A leucine stands out among the polar and acidic residues of one surface loop of bacterial thioredoxin, the target of this nanobody. Every structure and binding outcome here is a computed prediction, and none is measured in an assay.

Target sequence: MGSSHVIEVNDLNFAQEVLQTDTPVLVDFSASWCAPCKRLAPIVDEIAAETAGEVKVVKLDVDASPEAAQRFGIRGLPTVVAFQKGEPVGRHVGLTNKKTLLALLGR

Starting nanobody: QVQLQESGGGLVEAGGSLRLSCLGSGLAFRLNYTGWFRQAPGKEREFVASINRNTGTANYADSVKGRFTISRDNAKNTVYLQMSSLKPEDTAVYYCAGSLSSGKLVWGQGTQVTVSS

Numbering is sequential along each chain rather than by an antibody scheme. The leucine is target Leu12, and binder Tyr33, Phe37 and Ser99 rest against it. Nearby, binder Ser50 hydrogen-bonds to target Asn10, while binder Asn32 and Asn59 bond to the backbones of target Ala64 and Glu8, respectively. Each trial mutates the current lead, initially this nanobody, and is compared with it.

Problem: What is the predicted binding consequence of Tyr33→Gln in CDR1?

Solution: Decline. The tyrosine lies against target Asn10, Leu12 and Ala64, and with glutamine no reliable binding arrangement emerges. A flexible amide probably cannot replace the ring's broad surface.

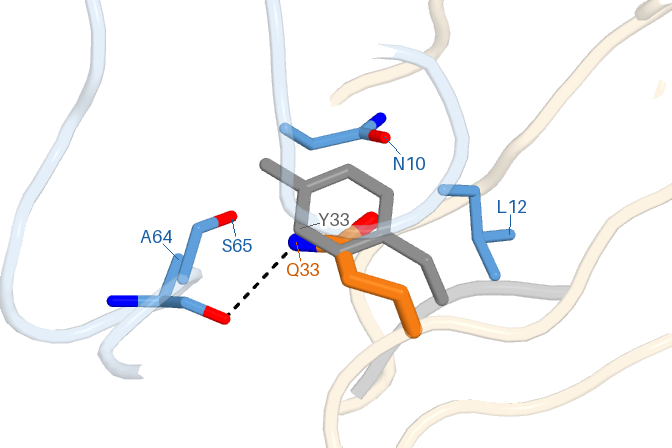
Tyr33→Gln beside target Asn10, Leu12, Ala64 and Ser65, with the old side chain gray, the new one orange and target residues blue. Throughout, dashed lines are the polar contacts of just the one model drawn; only those that persist from model to model count as bonds in the text.

Problem: Could you tell me whether Ser50→Ile in CDR2 improves predicted affinity?

Solution: No, it drops sharply. Isoleucine cannot make serine's hydrogen bond to target Asn10, and its branched bulk may not fit. The variant's placement is uncertain.

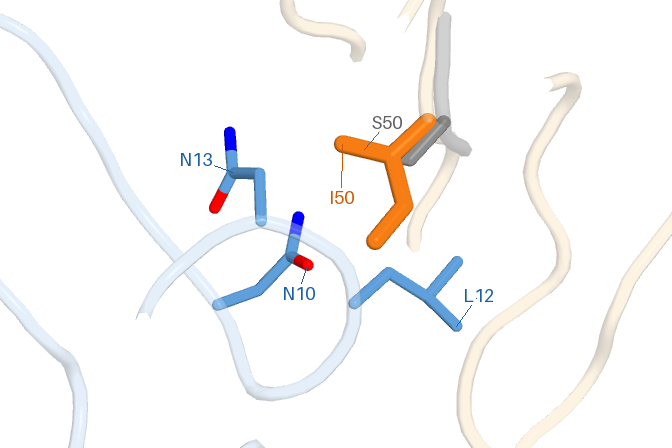
Ser50→Ile laid onto the earlier design's pose, with target Asn10, Leu12 and Asn13.

Problem: Could you say whether Gly35→Asp in CDR1 is favourable for modelled binding?

Solution: No, unfavourable. The glycine only grazes target Leu12, and the variant has no dependable pose. Aspartate plausibly forces both bulk and charge against the nonpolar leucine.

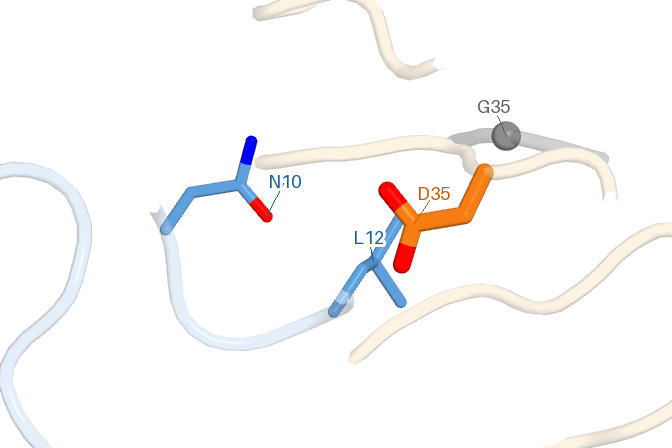
Gly35→Asp laid onto the earlier design's pose, with target Asn10 and Leu12.

Problem: Should I expect Tyr33→Ile to leave binding intact, or change it?

Solution: Expect a change for the worse. As with glutamine, the complex becomes uncertain. Hydrophobicity alone seems unable to replace a tyrosine spanning target Asn10, Leu12 and Ala64.

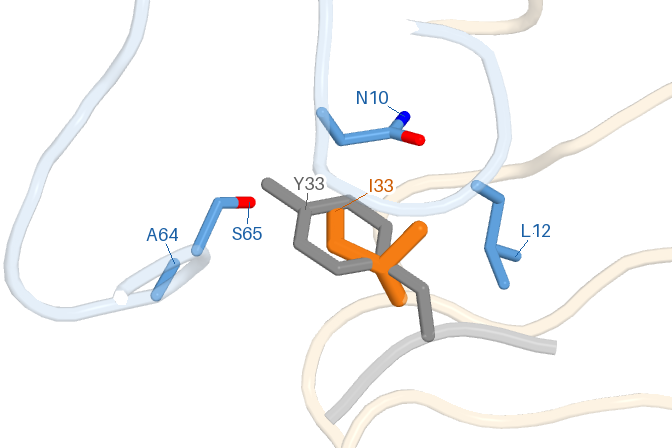
Tyr33→Ile with target Asn10, Leu12, Ala64 and Ser65.

Problem: Which word describes the computed effect of Asn59→His in CDR2 on binding?

Solution: Decline. Asparagine touches target Glu8 and hydrogen-bonds to its backbone, whereas histidine yields no trustworthy pose. Its ring may present the bonding groups at an unsuitable angle. The starting nanobody remains the current lead.

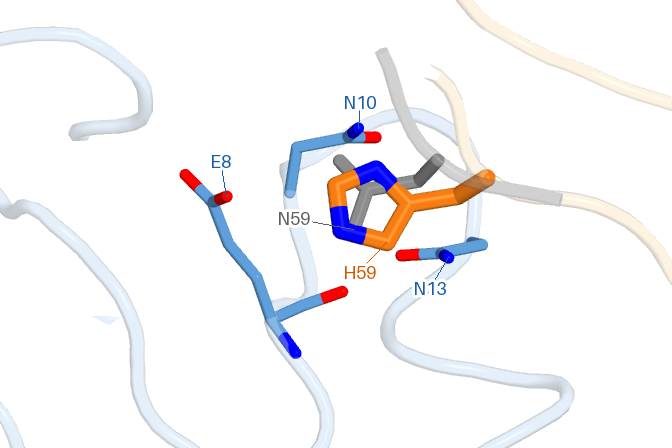
Asn59→His with target Glu8, Asn10 and Asn13.

Problem: Would you tell me whether Asn32→Lys in CDR1 improves predicted affinity?

Solution: Yes, greatly. Lysine gives up the hydrogen bond to the backbone of target Ala64, but still leans on that residue and forms a salt bridge with target Asp61. A long, positive side chain appears well suited to this acidic edge.

The neighbours adjust too. Binder Tyr33 leaves target Leu12 to lie against target Glu8 and hydrogen-bond to it, while binder Phe47 takes up contact with the leucine. This variant becomes the current lead.

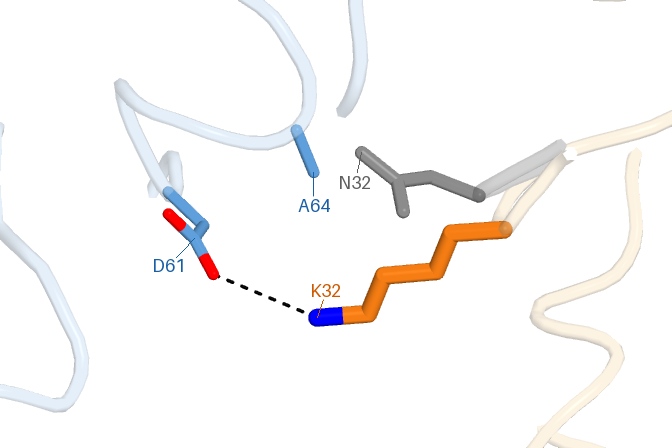
Asn32→Lys, with the old binder laid onto the new pose, beside target Asp61 and Ala64.

Problem: Is Ser102→Phe in CDR3 a favourable mutation for predicted binding?

Solution: No, strongly unfavourable. Serine just brushes target Pro66 and Gln70, and with phenylalanine the nanobody cannot be placed reliably. There may be no room for a ring beside this target helix.

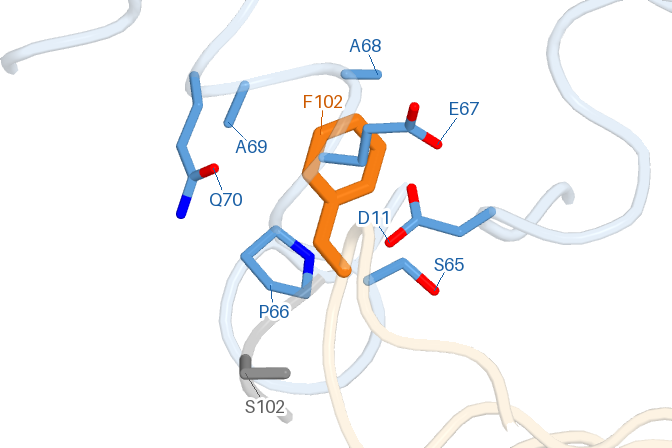
Ser102→Phe laid onto the earlier design's pose, with target Asp11 and Ser65 through Gln70.

Problem: Should I expect Leu105→Phe in CDR3 to preserve binding, or alter it?

Solution: Expect it to worsen. Binder Leu105 sits against target Leu12, and phenylalanine keeps that contact while adding target Asp11. The contacts do not explain the decline, but they show that touching more of the target need not help.

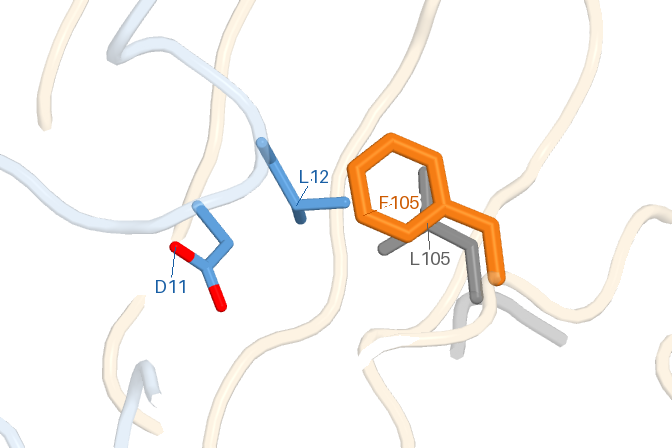
Leu105→Phe with target Asp11 and Leu12.

Problem: What is the modelled binding consequence of Thr57→Ile in CDR2?

Solution: Decline. Either residue merely skims target Glu8, so the cause may lie elsewhere. Binder Lys32 loses its hold on target Asp61 and Ala64, and binder Tyr33 shifts its packing from target Glu8 to Leu12. A regained hydrogen bond from the backbone of binder Phe47 to target Gln16 apparently does not compensate.

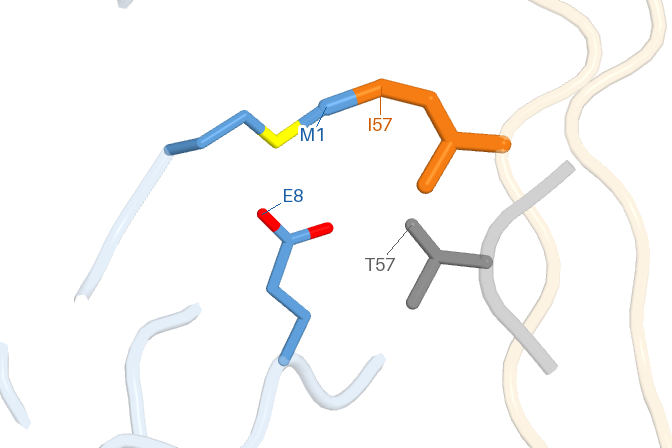
Thr57→Ile with target Met1 and Glu8.

Problem: Can you tell me whether Asn52→Lys in CDR2 improves computed affinity?

Solution: No, it drops. A hydrogen bond to target Glu8 gives way to salt bridges with target Glu8 and Asp61. However, binder Lys32 loses its own bridge to that aspartate, and binder Tyr33 and Phe47 rearrange as in the previous trial. The two lysines may be competing for one partner.

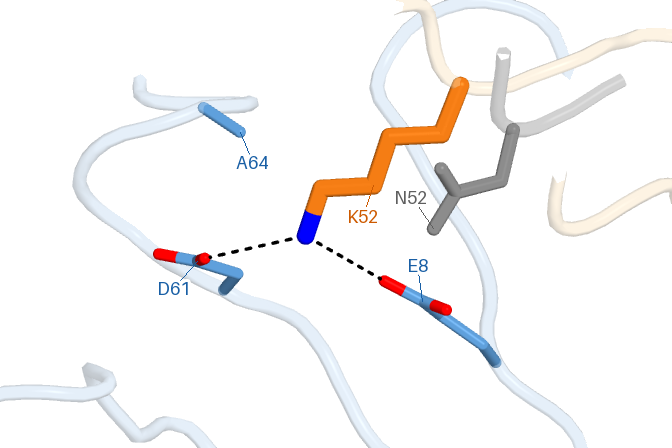
Asn52→Lys with target Glu8, Asp61 and Ala64.

Problem: Would you call Ser101→Met in CDR3 favourable for predicted binding?

Solution: No, unfavourable. Both side chains make only glancing contact with target Asp63 and Pro66, which leaves the decline unexplained.

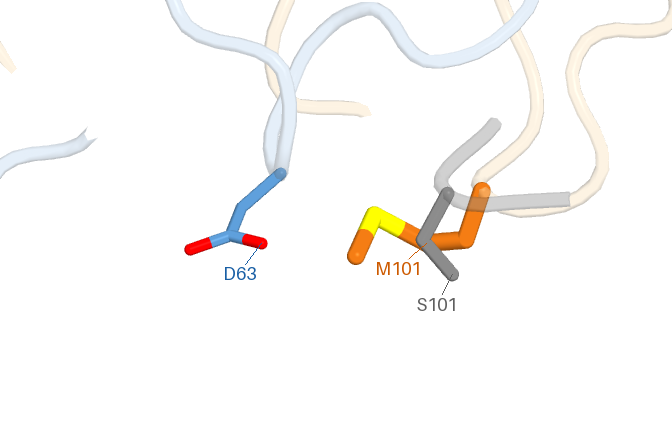
Ser101→Met with target Asp63.

Problem: Should I expect Ser101→Pro to leave binding intact, or change it?

Solution: Expect it to stay roughly intact. Proline still grazes target Pro66 and loses the faint contact with target Asp63, which seems to matter little. The current lead keeps its serine.

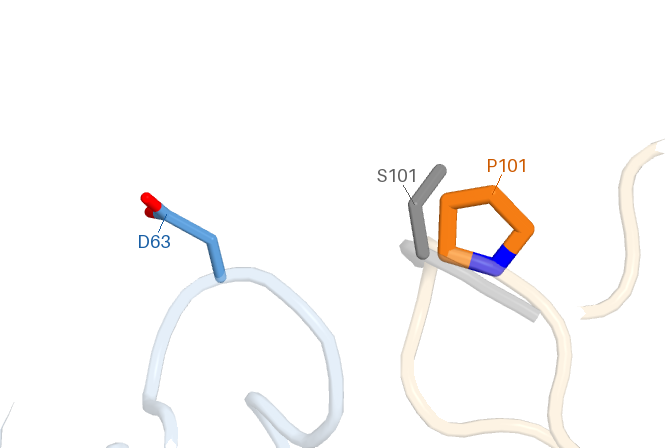
Ser101→Pro with target Asp63.

Problem: How would you sum up the predicted binding consequence of Ser50→Asn?

Solution: A steep decline. In the current lead, serine hydrogen-bonds to target Asn10 and nestles against target Leu12, while asparagine gives no convincing complex. Polar and nonpolar replacements both fare badly, suggesting that size is the constraint.

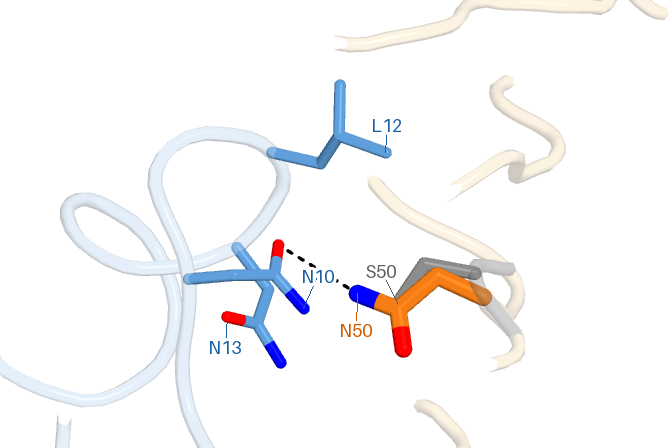
Ser50→Asn with target Asn10, Leu12 and Asn13.

Problem: Could you tell me whether Thr34→Met in CDR1 improves modelled affinity?

Solution: No, it holds about steady. Both residues scarcely reach target Leu12, perhaps because the side chain points away from the interface. The mutation is not carried forward.

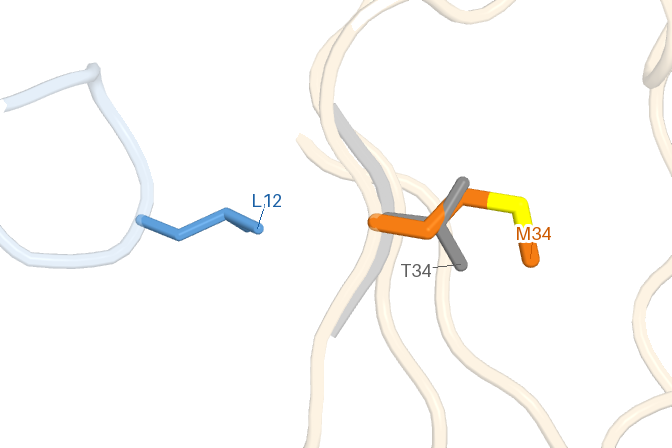
Thr34→Met with target Leu12.

Problem: May I ask whether Lys104→Gly in CDR3 is favourable for predicted binding?

Solution: Yes, favourable. Lysine has no lasting target contact, whereas the glycine backbone hydrogen-bonds to target Glu67. Binder Ser99 also gains a hydrogen bond to the backbone of target Ala64, and binder Leu105 now reaches target Asp11. Glycine's conformational freedom probably lets the loop settle against the target. This variant becomes the current lead.

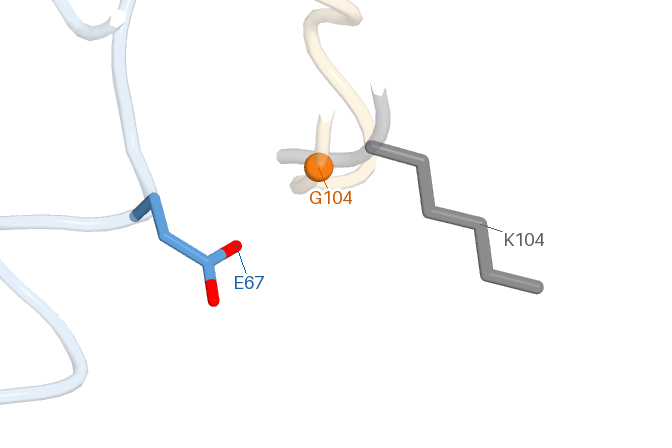
Lys104→Gly with target Glu67.

Problem: Should I expect Thr57→Tyr to leave binding as it is, or change it?

Solution: Expect a change for the better. Where threonine hardly meets target Glu8, tyrosine lies along it and hydrogen-bonds to its backbone. Binder Asn59 also gains a hydrogen bond to target Asn13. Tyrosine seems to offer the reach and polar tip that isoleucine lacks, and it joins the current lead.

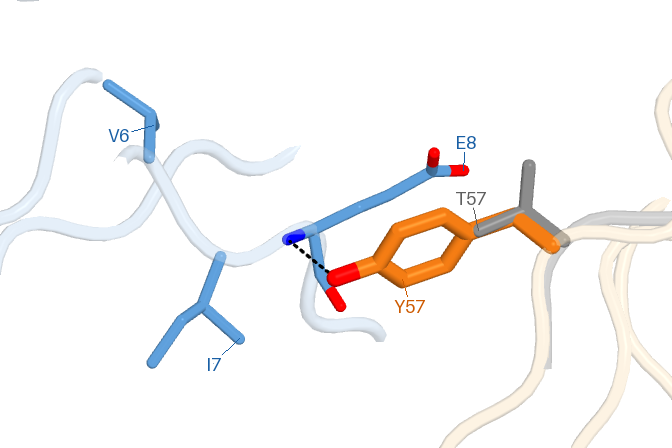
Thr57→Tyr with target Val6, Ile7 and Glu8.

Problem: In brief, what is the computed binding consequence of Ser99→Met in CDR3?

Solution: A large decline. Serine's hydrogen bond to the backbone of target Ala64 is exchanged for packing against target Asp11 and Leu12, and binder Leu105 loses touch with that aspartate. Methionine may both remove an anchor and crowd the loop.

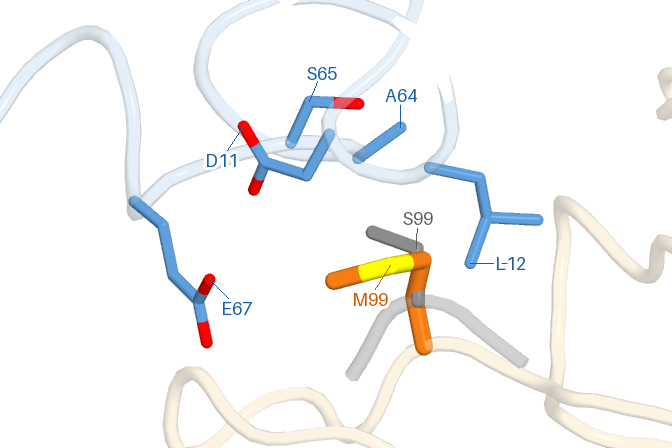
Ser99→Met with target Asp11, Leu12, Ala64, Ser65 and Glu67.

Problem: Would you tell me whether Gly35→Val improves predicted affinity?

Solution: No, it falls steeply. Glycine lightly touches target Leu12, and valine, like aspartate, leaves the pose unresolved. Since valine is uncharged, lack of space is the likelier shared cause.

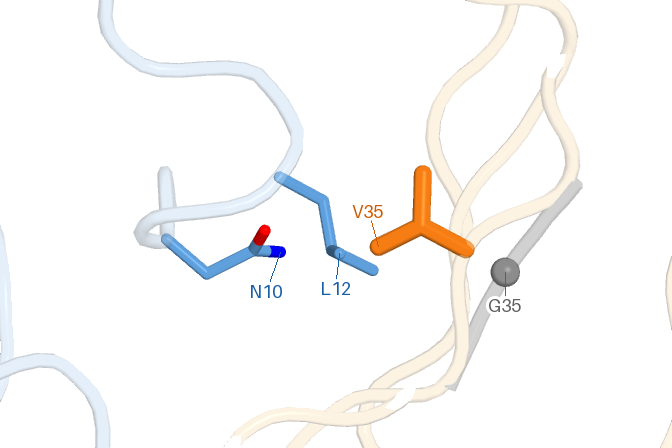
Gly35→Val laid onto the earlier design's pose, with target Asn10 and Leu12.

Problem: Could you say whether Tyr57→Phe is favourable for modelled binding?

Solution: No, strongly unfavourable. The ring still rests on target Glu8, but the hydrogen bond to its backbone is gone. Only the hydroxyl differs, which points to that bond as the main source of tyrosine's advantage. The current lead keeps Tyr57.

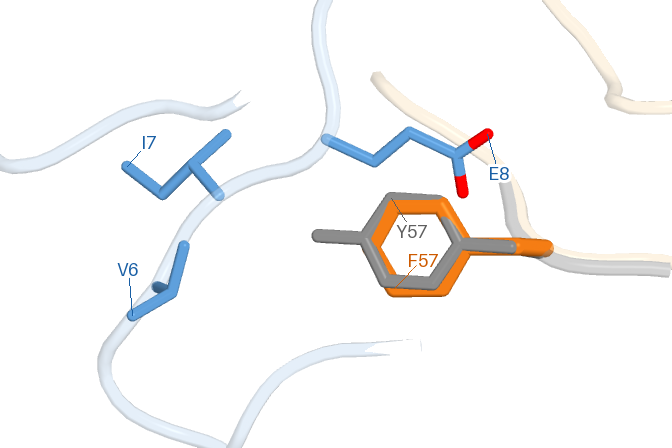
Tyr57→Phe with target Val6, Ile7 and Glu8.

The best design overall is Asn32→Lys/Thr57→Tyr/Lys104→Gly. It is predicted to bind far better than the starting nanobody, and its interface is modelled with confidence.

Final nanobody: QVQLQESGGGLVEAGGSLRLSCLGSGLAFRLKYTGWFRQAPGKEREFVASINRNTGYANYADSVKGRFTISRDNAKNTVYLQMSSLKPEDTAVYYCAGSLSSGGLVWGQGTQVTVSS

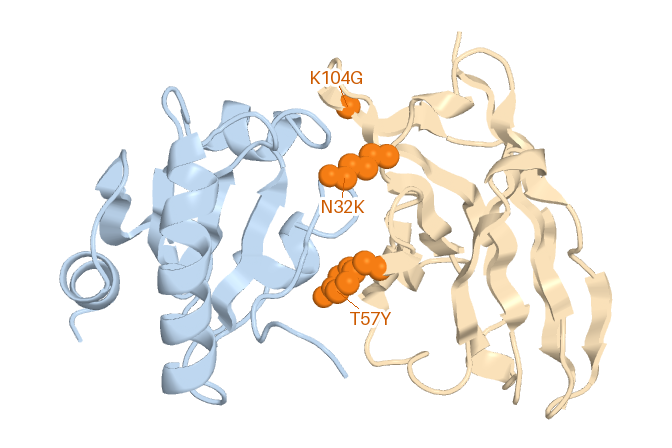
The whole final complex, with the target pale blue, the binder pale orange and the side chains that differ from the start as orange spheres.

Against this target, the predictions favour a close fit around target Asn10 and Leu12. Binder Phe37, Phe47 and Leu105 give the leucine nonpolar partners, while binder Tyr33 spans target Glu8, Asn10 and Ala64. Beside these large side chains, binder Gly35 and Ser50 are best kept small, with the serine bonding to target Asn10.

Around that centre, they favour well-placed polar contacts: a lysine at binder position 32 for target Asp61, and a tyrosine at 57, supported by asparagines at 52 and 59, for target Glu8. In CDR3 they favour Ser99 for the backbone of target Ala64, and a glycine at 104 whose backbone meets target Glu67.

They argue against added bulk at binder positions 35, 50, 99, 102 and 105, methionine at 101 and a second lysine at 52. They also disfavour giving up the tyrosine at 33 or the hydroxyl at 57.